Our target is a secreted glycoprotein from Haloquadratum walsbyi.

Target sequence: MNRRKFLAAIGFFSLGGCSSSSEQELLIDSDFFVINSCDTVVQGSVRIKDENGGTIDQEGFLVDSGETSIFTARLQDTEEIIITVDLDHPEETTYDQTEIPAHSEEYEIDIHSDGIDVEWTDY

Starting minibinder: MSYREIKRAMLDIVDRLEDEAAERAVESVGYLAAYGEPSAALEELPEEFRALSYDLRGSLGNAYASYVRLRRRVERRRERRRRQQQ

Here is the predicted structure of the unmutated complex.
């Protein structure tokens, strides 16, 4: 069991060469980090939308306080994205952030008790 | 410490490490994410990095997220150096 788990992690590690391939074929595949900076569990969904409001991807989350989860989404040929967080817990609310460049490989969506903060990595 | 604080501190440390040590640091966090246990290689890393790694033990999600971010940082550094050789 530990050996198979370790090999899976090593195999994921070994796919580091895929980062070079990702630069050519997977440049639009991006990691989205959902970070819970609240004092309670957060539950809801993230929607990634193109600049016209069309949905590119949607992922549910259930993230304990202080934890992070990751999903990957394939971004279309668009210059900007909109990230919408629909919270169901601790309370029902919706947050949007617009004018986010679509060219990053990494987006951090930091959920606070009073809003969200989206950052991205430029390489 | 929060995940973002841990990750930022780890990135700062890795940016100052030589390539071999940076790769060992990334591999040690990958091991932690995979097994939930610190690897022996962690003992050879700077004390500050080791302490941050212990803070990640309670969360495989944060450990994995940290591993992904650190791996990309080190891989991008290697790519820039290879391109500069041409």
């Amino acid at each position: 069991m530990n050996r198979r788990k370790f090999l899976a992690a090593i195999g994921f590690f070994s796919l580091g060469g895929c980062s070079s391939s990702s630069e050519q074929e997977l440049l639009i595949d991006s990691d989205f980090f959902v970070i819970n900076s609240c004092d309670t569990v957060v539950q809801g969904s993230v929607r990634i939308k193109d600049e016209n409001g069309g949905t590119i991807d949607q992922e549910g989350f259930l993230v304990d306080s202080g934890e992070t989860s990751i999903f990957t989404a394939r971004l279309q040929d668009t210059e900007e994205i909109i990230i919408t967080v629909d919270l169901d817990h601790p309370e029902e609310t919706t947050y949007d952030q617009t004018e986010i460049p679509a060219h990053s490989e990494e987006y951090e969506i930091d959920i606070h008790s009073d809003g969200i903060d989206v950052e991205w990595t430029d390489y | 410490m929060s995940y973002r604080e841990i990750k930022r501190a780890m990135l700062d440390i890795v940016d100052r490490l030589e390539d071999e040590a940076a790769e060992r640091a990334v591999e040690s966090v990958g091991y932690l994410a995979a097994y939930g246990e610190p690897s022996a290689a962690l003992e050879e890393l700077p004390e500050e990095f080791r302490a941050l790694s212990y803070d990640l033990r309670g969360s495989l999600g944060n450990a994995y997220a940290s591993y992904v971010r650190l791996r990309r940082r080190v891989e991008r550094r290697r790519e820039r150096r290879r391109r500069q050789q041409q």

Every structure here is computed rather than measured, so take each effect on binding as a prediction.

We begin with p.Val26Ile/p.Glu75Ser, in the binder's second and fifth helices, and predicted affinity is essentially unchanged. The starting design has no reliable placement on the target, and neither new side chain finds a lasting partner there. The start remains the incumbent, our best design so far and the one we edit next.

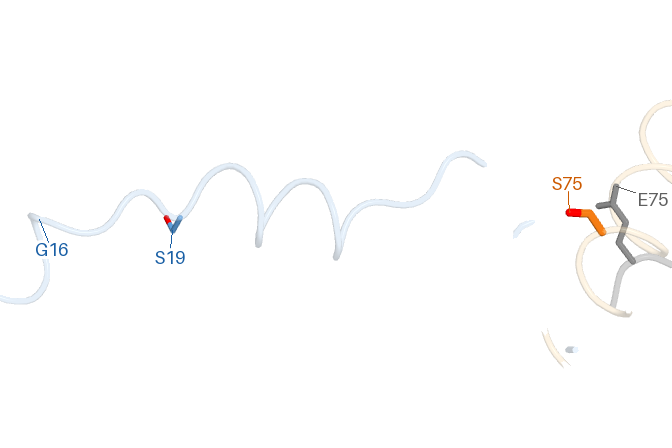
Here is p.Glu75Ser, with the old side chain in gray, the new one in orange, and target Gly16 and Ser19 in blue. Each close-up shows one of several predicted models, with close polar atoms joined by dashes; the text counts only contacts that most of the models share.

Next comes p.Arg8Lys, in the first helix, which is expected to make little difference. One positive side chain replaces another, and with neither does the binder settle into a definite position. We keep the incumbent.

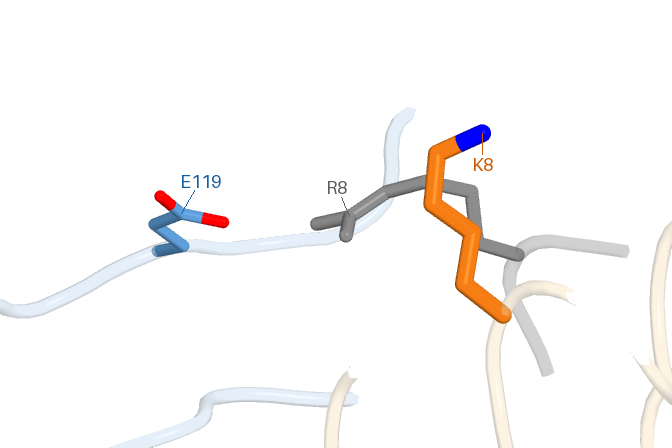
The edit p.Arg8Lys appears with target Glu119.

With p.Ala34Trp/p.Ser59Arg, predicted affinity is lower. The pair adds bulk to the second helix and positive charge to a loop, but neither design can be placed with confidence, so contacts cannot explain the drop. Both edits are discarded.

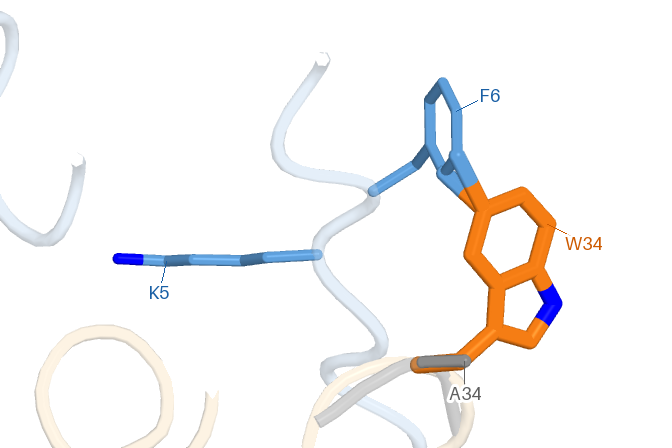
We see p.Ala34Trp with target Lys5 and Phe6, the old binder overlaid on the new pose.

The edit p.Arg82Lys leaves predicted affinity about where it was. It preserves the charge near the end of the fifth helix, and there is still no dependable interface to inspect. The start stays in place.

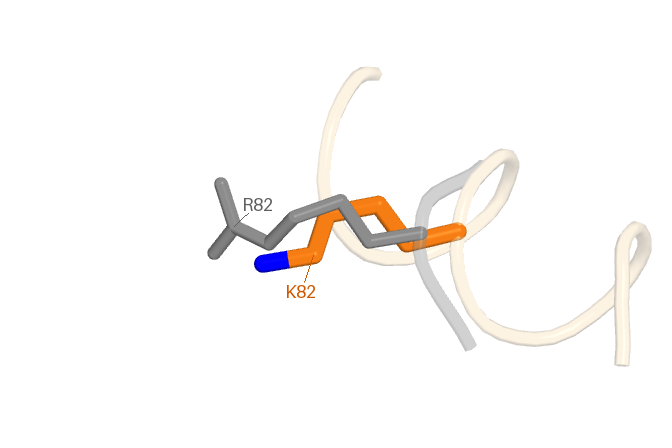
In this overlay of p.Arg82Lys, no target residue is near enough to draw.

Now take p.Lys7Trp, in the first helix, which is expected to enhance affinity greatly. With lysine the binder had no clear position; now its Trp7 makes a hydrogen bond to target Glu108. Tryptophan carries a hydrogen-bond donor on a broad, rigid ring, and it may seat the helix in a way that flexible lysine cannot. This is a lone edit, so it earns the credit, and the variant becomes the incumbent.

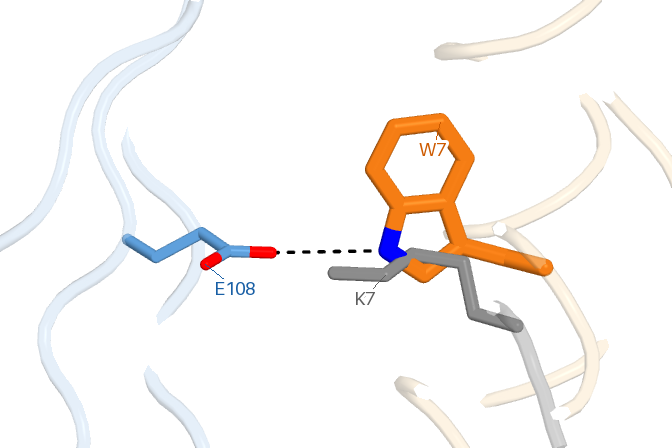
This view shows p.Lys7Trp beside target Glu108.

On that background, p.Arg8Tyr/p.Arg57Gln is predicted to boost binding. Binder Arg8 formed salt bridges with target Glu108 and Glu119, whereas Tyr8 lies against Glu108 and hydrogen-bonds to it. Binder position 57, in the fourth helix, has no lasting contact before or after. The binder also shifts, bringing its Tyr3 against target Thr68 and its Arg4 against target Asp110. A neutral ring may fit here better than a positive charge, even beside acidic residues, although the trial does not separate the edits. We carry both forward.

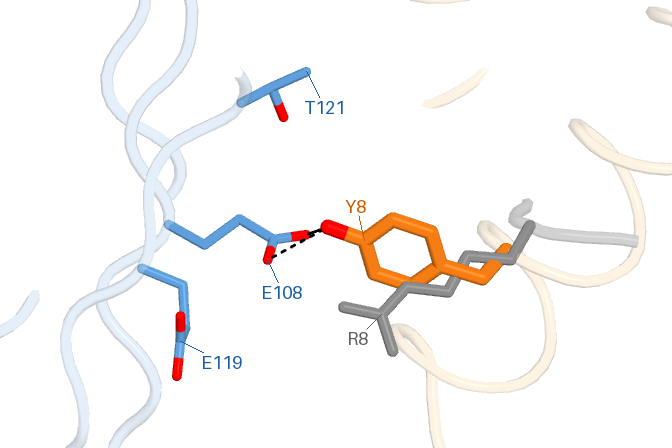
Target Glu108, Glu119 and Thr121 are drawn around p.Arg8Tyr.

What about p.Tyr8Arg/p.Ala65Leu? Predicted affinity decreases sharply, and the binder loses its defined placement. The first edit removes the ring that met target Glu108. The second enlarges a fifth-helix alanine nestled against target Phe33 and Thr68. Since an earlier design docked with Arg8, crowding by leucine is a plausible culprit, though both edits may contribute. Neither is kept.

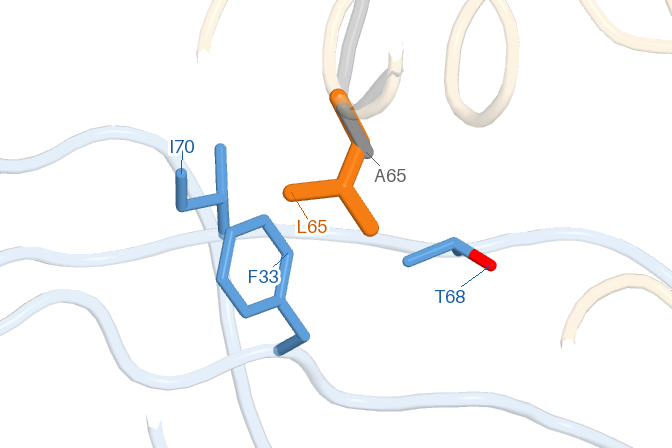
Here p.Ala65Leu is laid onto the earlier pose, with target Phe33, Thr68 and Ile70.

The single edit p.Tyr64Leu is expected to hurt badly. In the incumbent, this fifth-helix tyrosine rests against target Ile70; with leucine, no convincing complex emerges. Leucine is hydrophobic too, so the position probably needs something more, such as the reach or flat face of the ring. The binder keeps Tyr64.

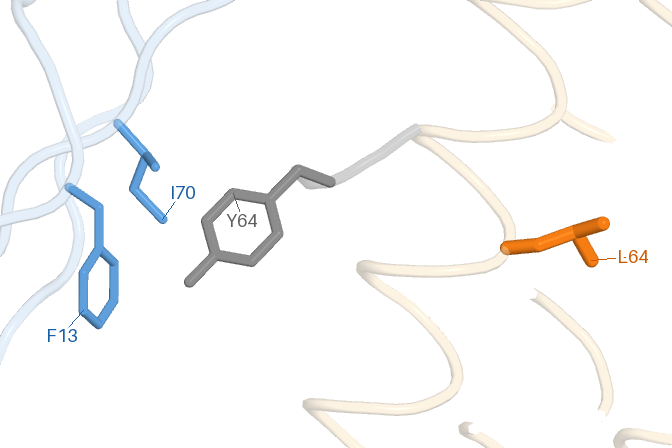
Target Phe13 and Ile70 accompany p.Tyr64Leu, overlaid on the earlier pose.

Further along that helix, p.Arg69Thr gives a much lower predicted affinity. Binder Arg69 does two jobs, leaning on target Phe33 while forming salt bridges with target Glu106 and Glu108. Short, neutral threonine presumably can do neither, and the binder's position becomes uncertain. The incumbent stands.

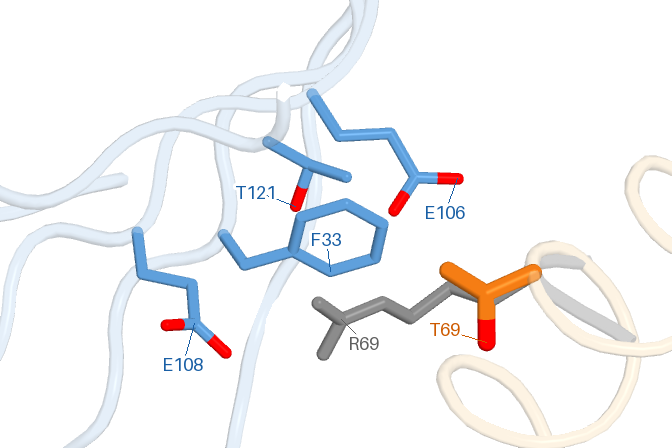
On the earlier pose, p.Arg69Thr appears with target Phe33, Glu106 and Glu108.

Back in the first helix, p.Arg4Lys/p.Tyr8Phe is predicted to diminish binding substantially. Binder Arg4 touched target Ile35 and paired with target Glu108, Asp110 and Asp117; lysine retains only the bridges to Glu108 and Asp110. Binder Phe8, lacking tyrosine's hydroxyl, no longer holds target Glu108 or any other partner. The binder shifts, and its Tyr3 leaves target Thr68. Both the hydroxyl and arginine's broad charged tip may matter, but we cannot divide the loss between them. We drop the pair.

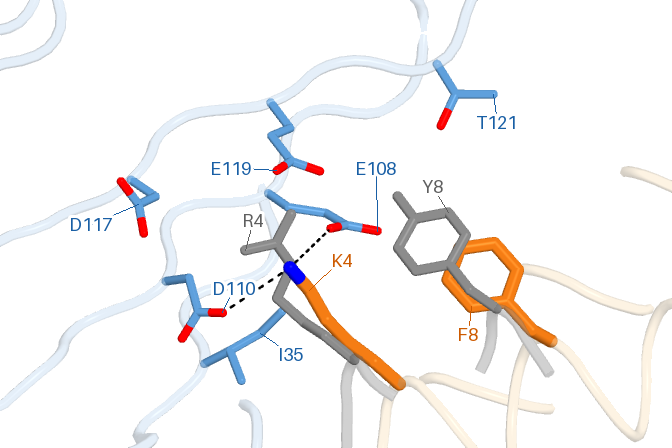
The edits p.Arg4Lys/p.Tyr8Phe are shown with target Ile35, Glu108, Asp110 and Asp117.

Our next trial is p.Tyr64Leu/p.Arg69Lys/p.Arg76Lys, all in the fifth helix, and predicted affinity is far lower. The variant has no settled orientation. In the incumbent, Tyr64 meets target Ile70, Arg69 meets target Phe33, Glu106 and Glu108, and Arg76 bridges to target Glu105. The leucine was damaging by itself and could account for this result, so we learn little about the lysines. The incumbent is unchanged.

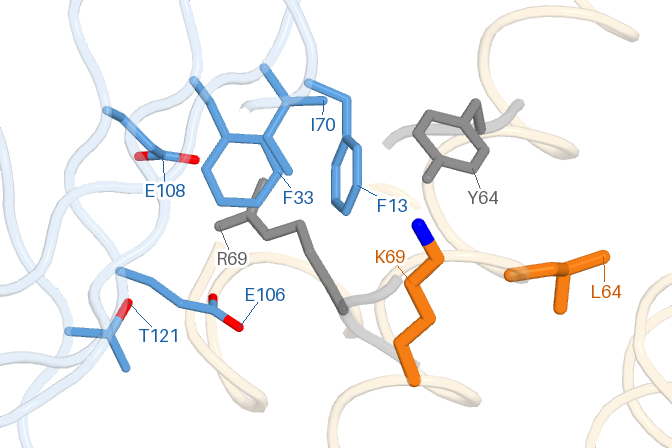
This overlay on the earlier pose shows p.Tyr64Leu/p.Arg69Lys with target Phe33, Ile70, Glu106 and Glu108.

The pair p.Tyr3Ser/p.Arg72Ile is expected to reduce affinity steeply. Binder Tyr3 lay against target Ile35 and Thr68, while binder Arg72, in the fifth helix, formed salt bridges with target Asp31 and Glu106. With the ring and the charge both gone, the binder cannot be positioned reliably. Either loss could be responsible, and neither edit survives.

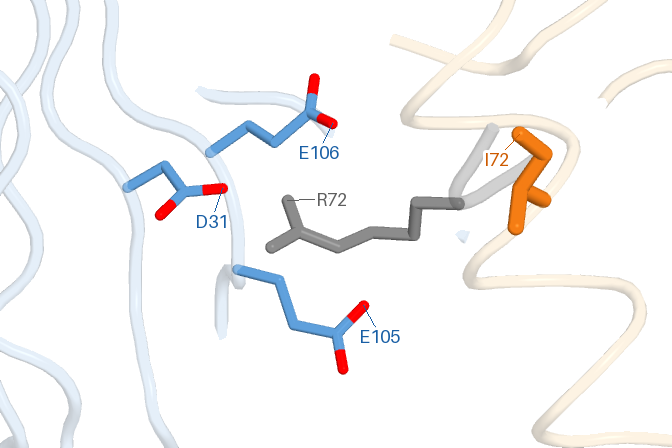
We see p.Arg72Ile on the earlier pose, with target Asp31, Glu105 and Glu106.

With p.Asn62Ser alone, predicted affinity decreases greatly. Binder Asn62, early in the fifth helix, hydrogen-bonds to the target backbone at Gly66 and Thr68 and touches target Glu67. Serine leaves the docking unresolved. An asparagine amide can donate and accept hydrogen bonds through separate atoms, and a shorter hydroxyl probably cannot span the same stretch of strand. The asparagine stays.

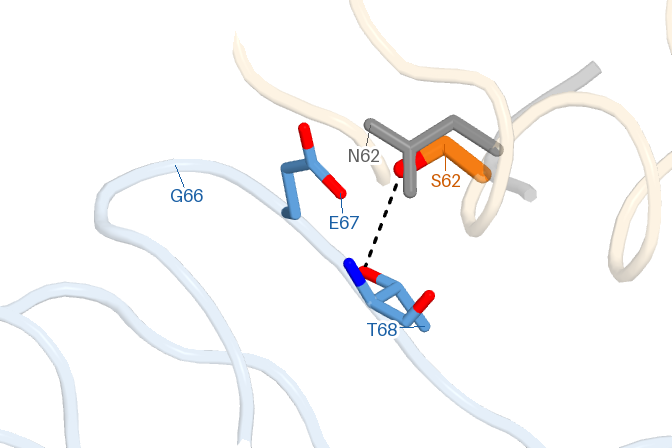
Target Gly66, Glu67 and Thr68 are drawn beside p.Asn62Ser.

Then we have p.Tyr3Asn/p.Arg4Asn/p.Ala65Ile, which is expected to hurt severely. It removes the ring that met target Ile35 and Thr68, takes away the charge facing target Glu108, Asp110 and Asp117, and puts a branched side chain where alanine met target Phe33 and Thr68. No clear complex remains. Lost contacts and crowding are both plausible causes, and we set all three edits aside.

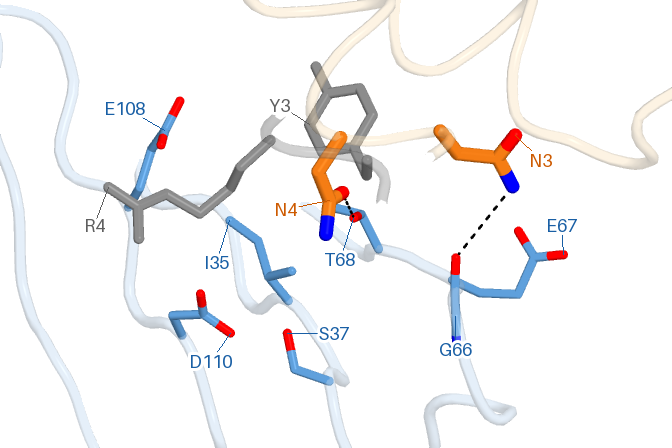
Here are p.Tyr3Asn/p.Arg4Asn with target Ile35, Thr68, Glu108 and Asp110.

For p.Ala65Pro/p.Arg69Leu, predicted affinity is much lower, and the binder again lacks a trustworthy position. Proline may distort the fifth helix just where alanine approached target Phe33 and Thr68. Leucine could in principle touch Phe33 as arginine did, but it cannot form salt bridges with target Glu106 and Glu108. We cannot separate these effects, and we stay with the incumbent.

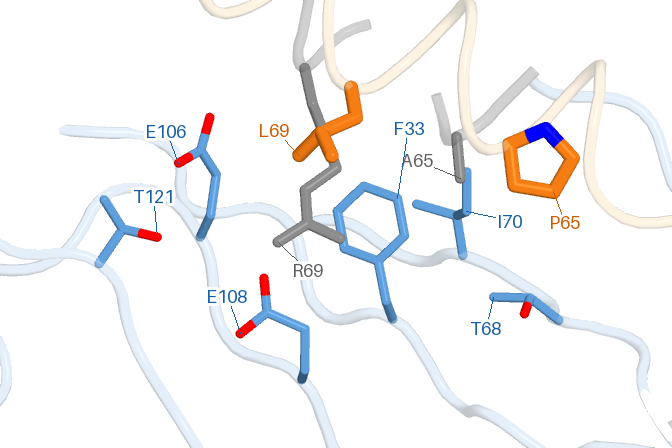
This close-up shows p.Ala65Pro/p.Arg69Leu with target Phe33, Thr68, Glu106 and Glu108.

Now consider p.Glu18Asp/p.Arg69Lys/p.Arg76Lys: predicted affinity increases. Binder position 18, in a loop, makes no persistent contact in either form. Binder Lys69 keeps the contact with target Phe33 and the bridges to Glu106 and Glu108, while binder Lys76 keeps the bridge to target Glu105 and also meets target Tyr123. Elsewhere, binder Trp7 now settles against target Phe33, Ile35 and Thr68, as binder Tyr3 withdraws from the latter two and binder Arg4 stops pressing against target Asp110.

The gain may come from this better seating of the tryptophan or from the added contact at target Tyr123, but no single edit can claim it. The result also suggests that leucine at binder position 64 was the problem when these lysines appeared before. All three edits enter the new incumbent.

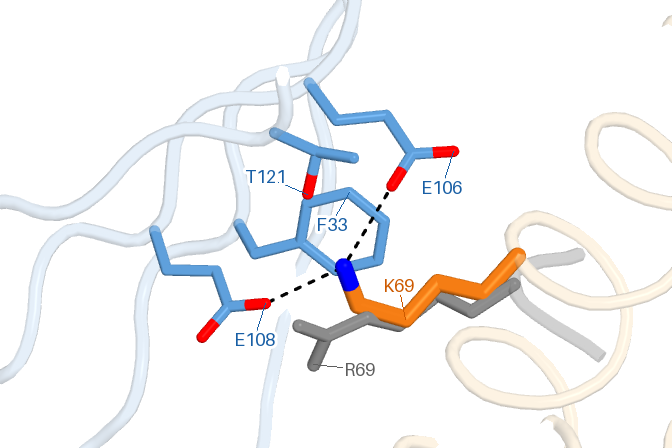
The edit p.Arg69Lys is drawn with target Phe33, Glu106, Glu108 and Thr121.

From there, p.Glu44Ala/p.Tyr64Leu is predicted to diminish binding greatly. Binder Glu44, in the third helix, had no stable partner on the target, whereas binder Tyr64 lay against target Ile70. The placement dissolves, as in every variant with this leucine, making it the likelier cause. Both edits are rejected.

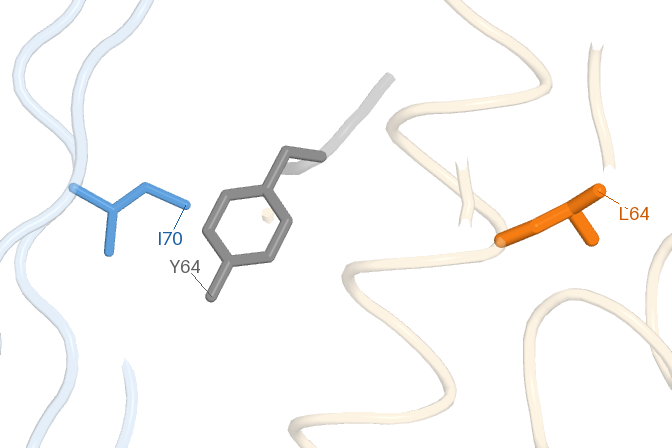
Target Ile70 appears with p.Tyr64Leu, laid onto the earlier pose.

The best design overall therefore carries p.Lys7Trp/p.Arg8Tyr/p.Glu18Asp/p.Arg57Gln/p.Arg69Lys/p.Arg76Lys. Its predicted affinity is far higher than that of the start, and its interface is modeled with confidence.

Final sequence: MSYREIWYAMLDIVDRLDDEAAERAVESVGYLAAYGEPSAALEELPEEFRALSYDLQGSLGNAYASYVKLRRRVEKRRERRRRQQQ

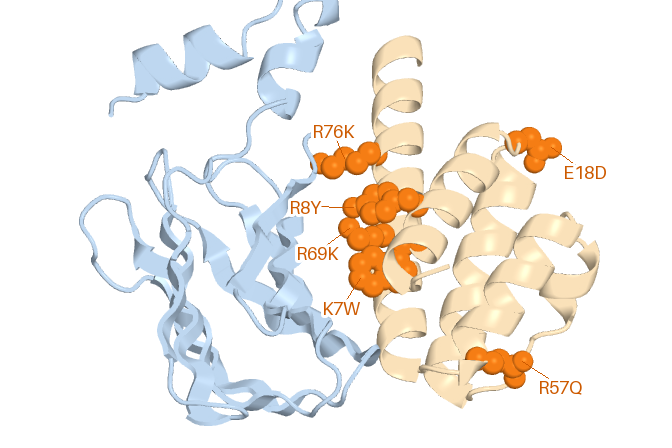
The whole final complex has the target in pale blue, the binder in pale orange, and side chains that differ from the start as orange spheres.

So what does this target want? The predictions favor a binder whose first and fifth helices cover the hydrophobic strand residues Phe33, Ile35 and Ile70 of the target and bring positive charge to the acidic residues alongside. On the binder's first helix, that means tryptophan at 7 for the hydrophobic patch and, less certainly, tyrosine at 8 for target Glu108 and arginine at 4 for target Glu108, Asp110 and Glu119.

On the binder's fifth helix, they favor asparagine at 62 to bond with the target backbone, tyrosine at 64 against target Ile70, and probably a small residue at 65, with binder Val68 adding hydrophobic contact. Binder positions 69, 72 and 76 suit long, positive side chains facing target Asp31, Glu105, Glu106 and Glu108, and lysine serves at 69 and 76.

The clearest things to avoid in the binder are serine at 62, leucine at 64 and threonine at 69. Bulk or proline at 65 and loss of charge at 4 or 72 also look unfavorable in the predictions, though we have seen those only alongside other edits.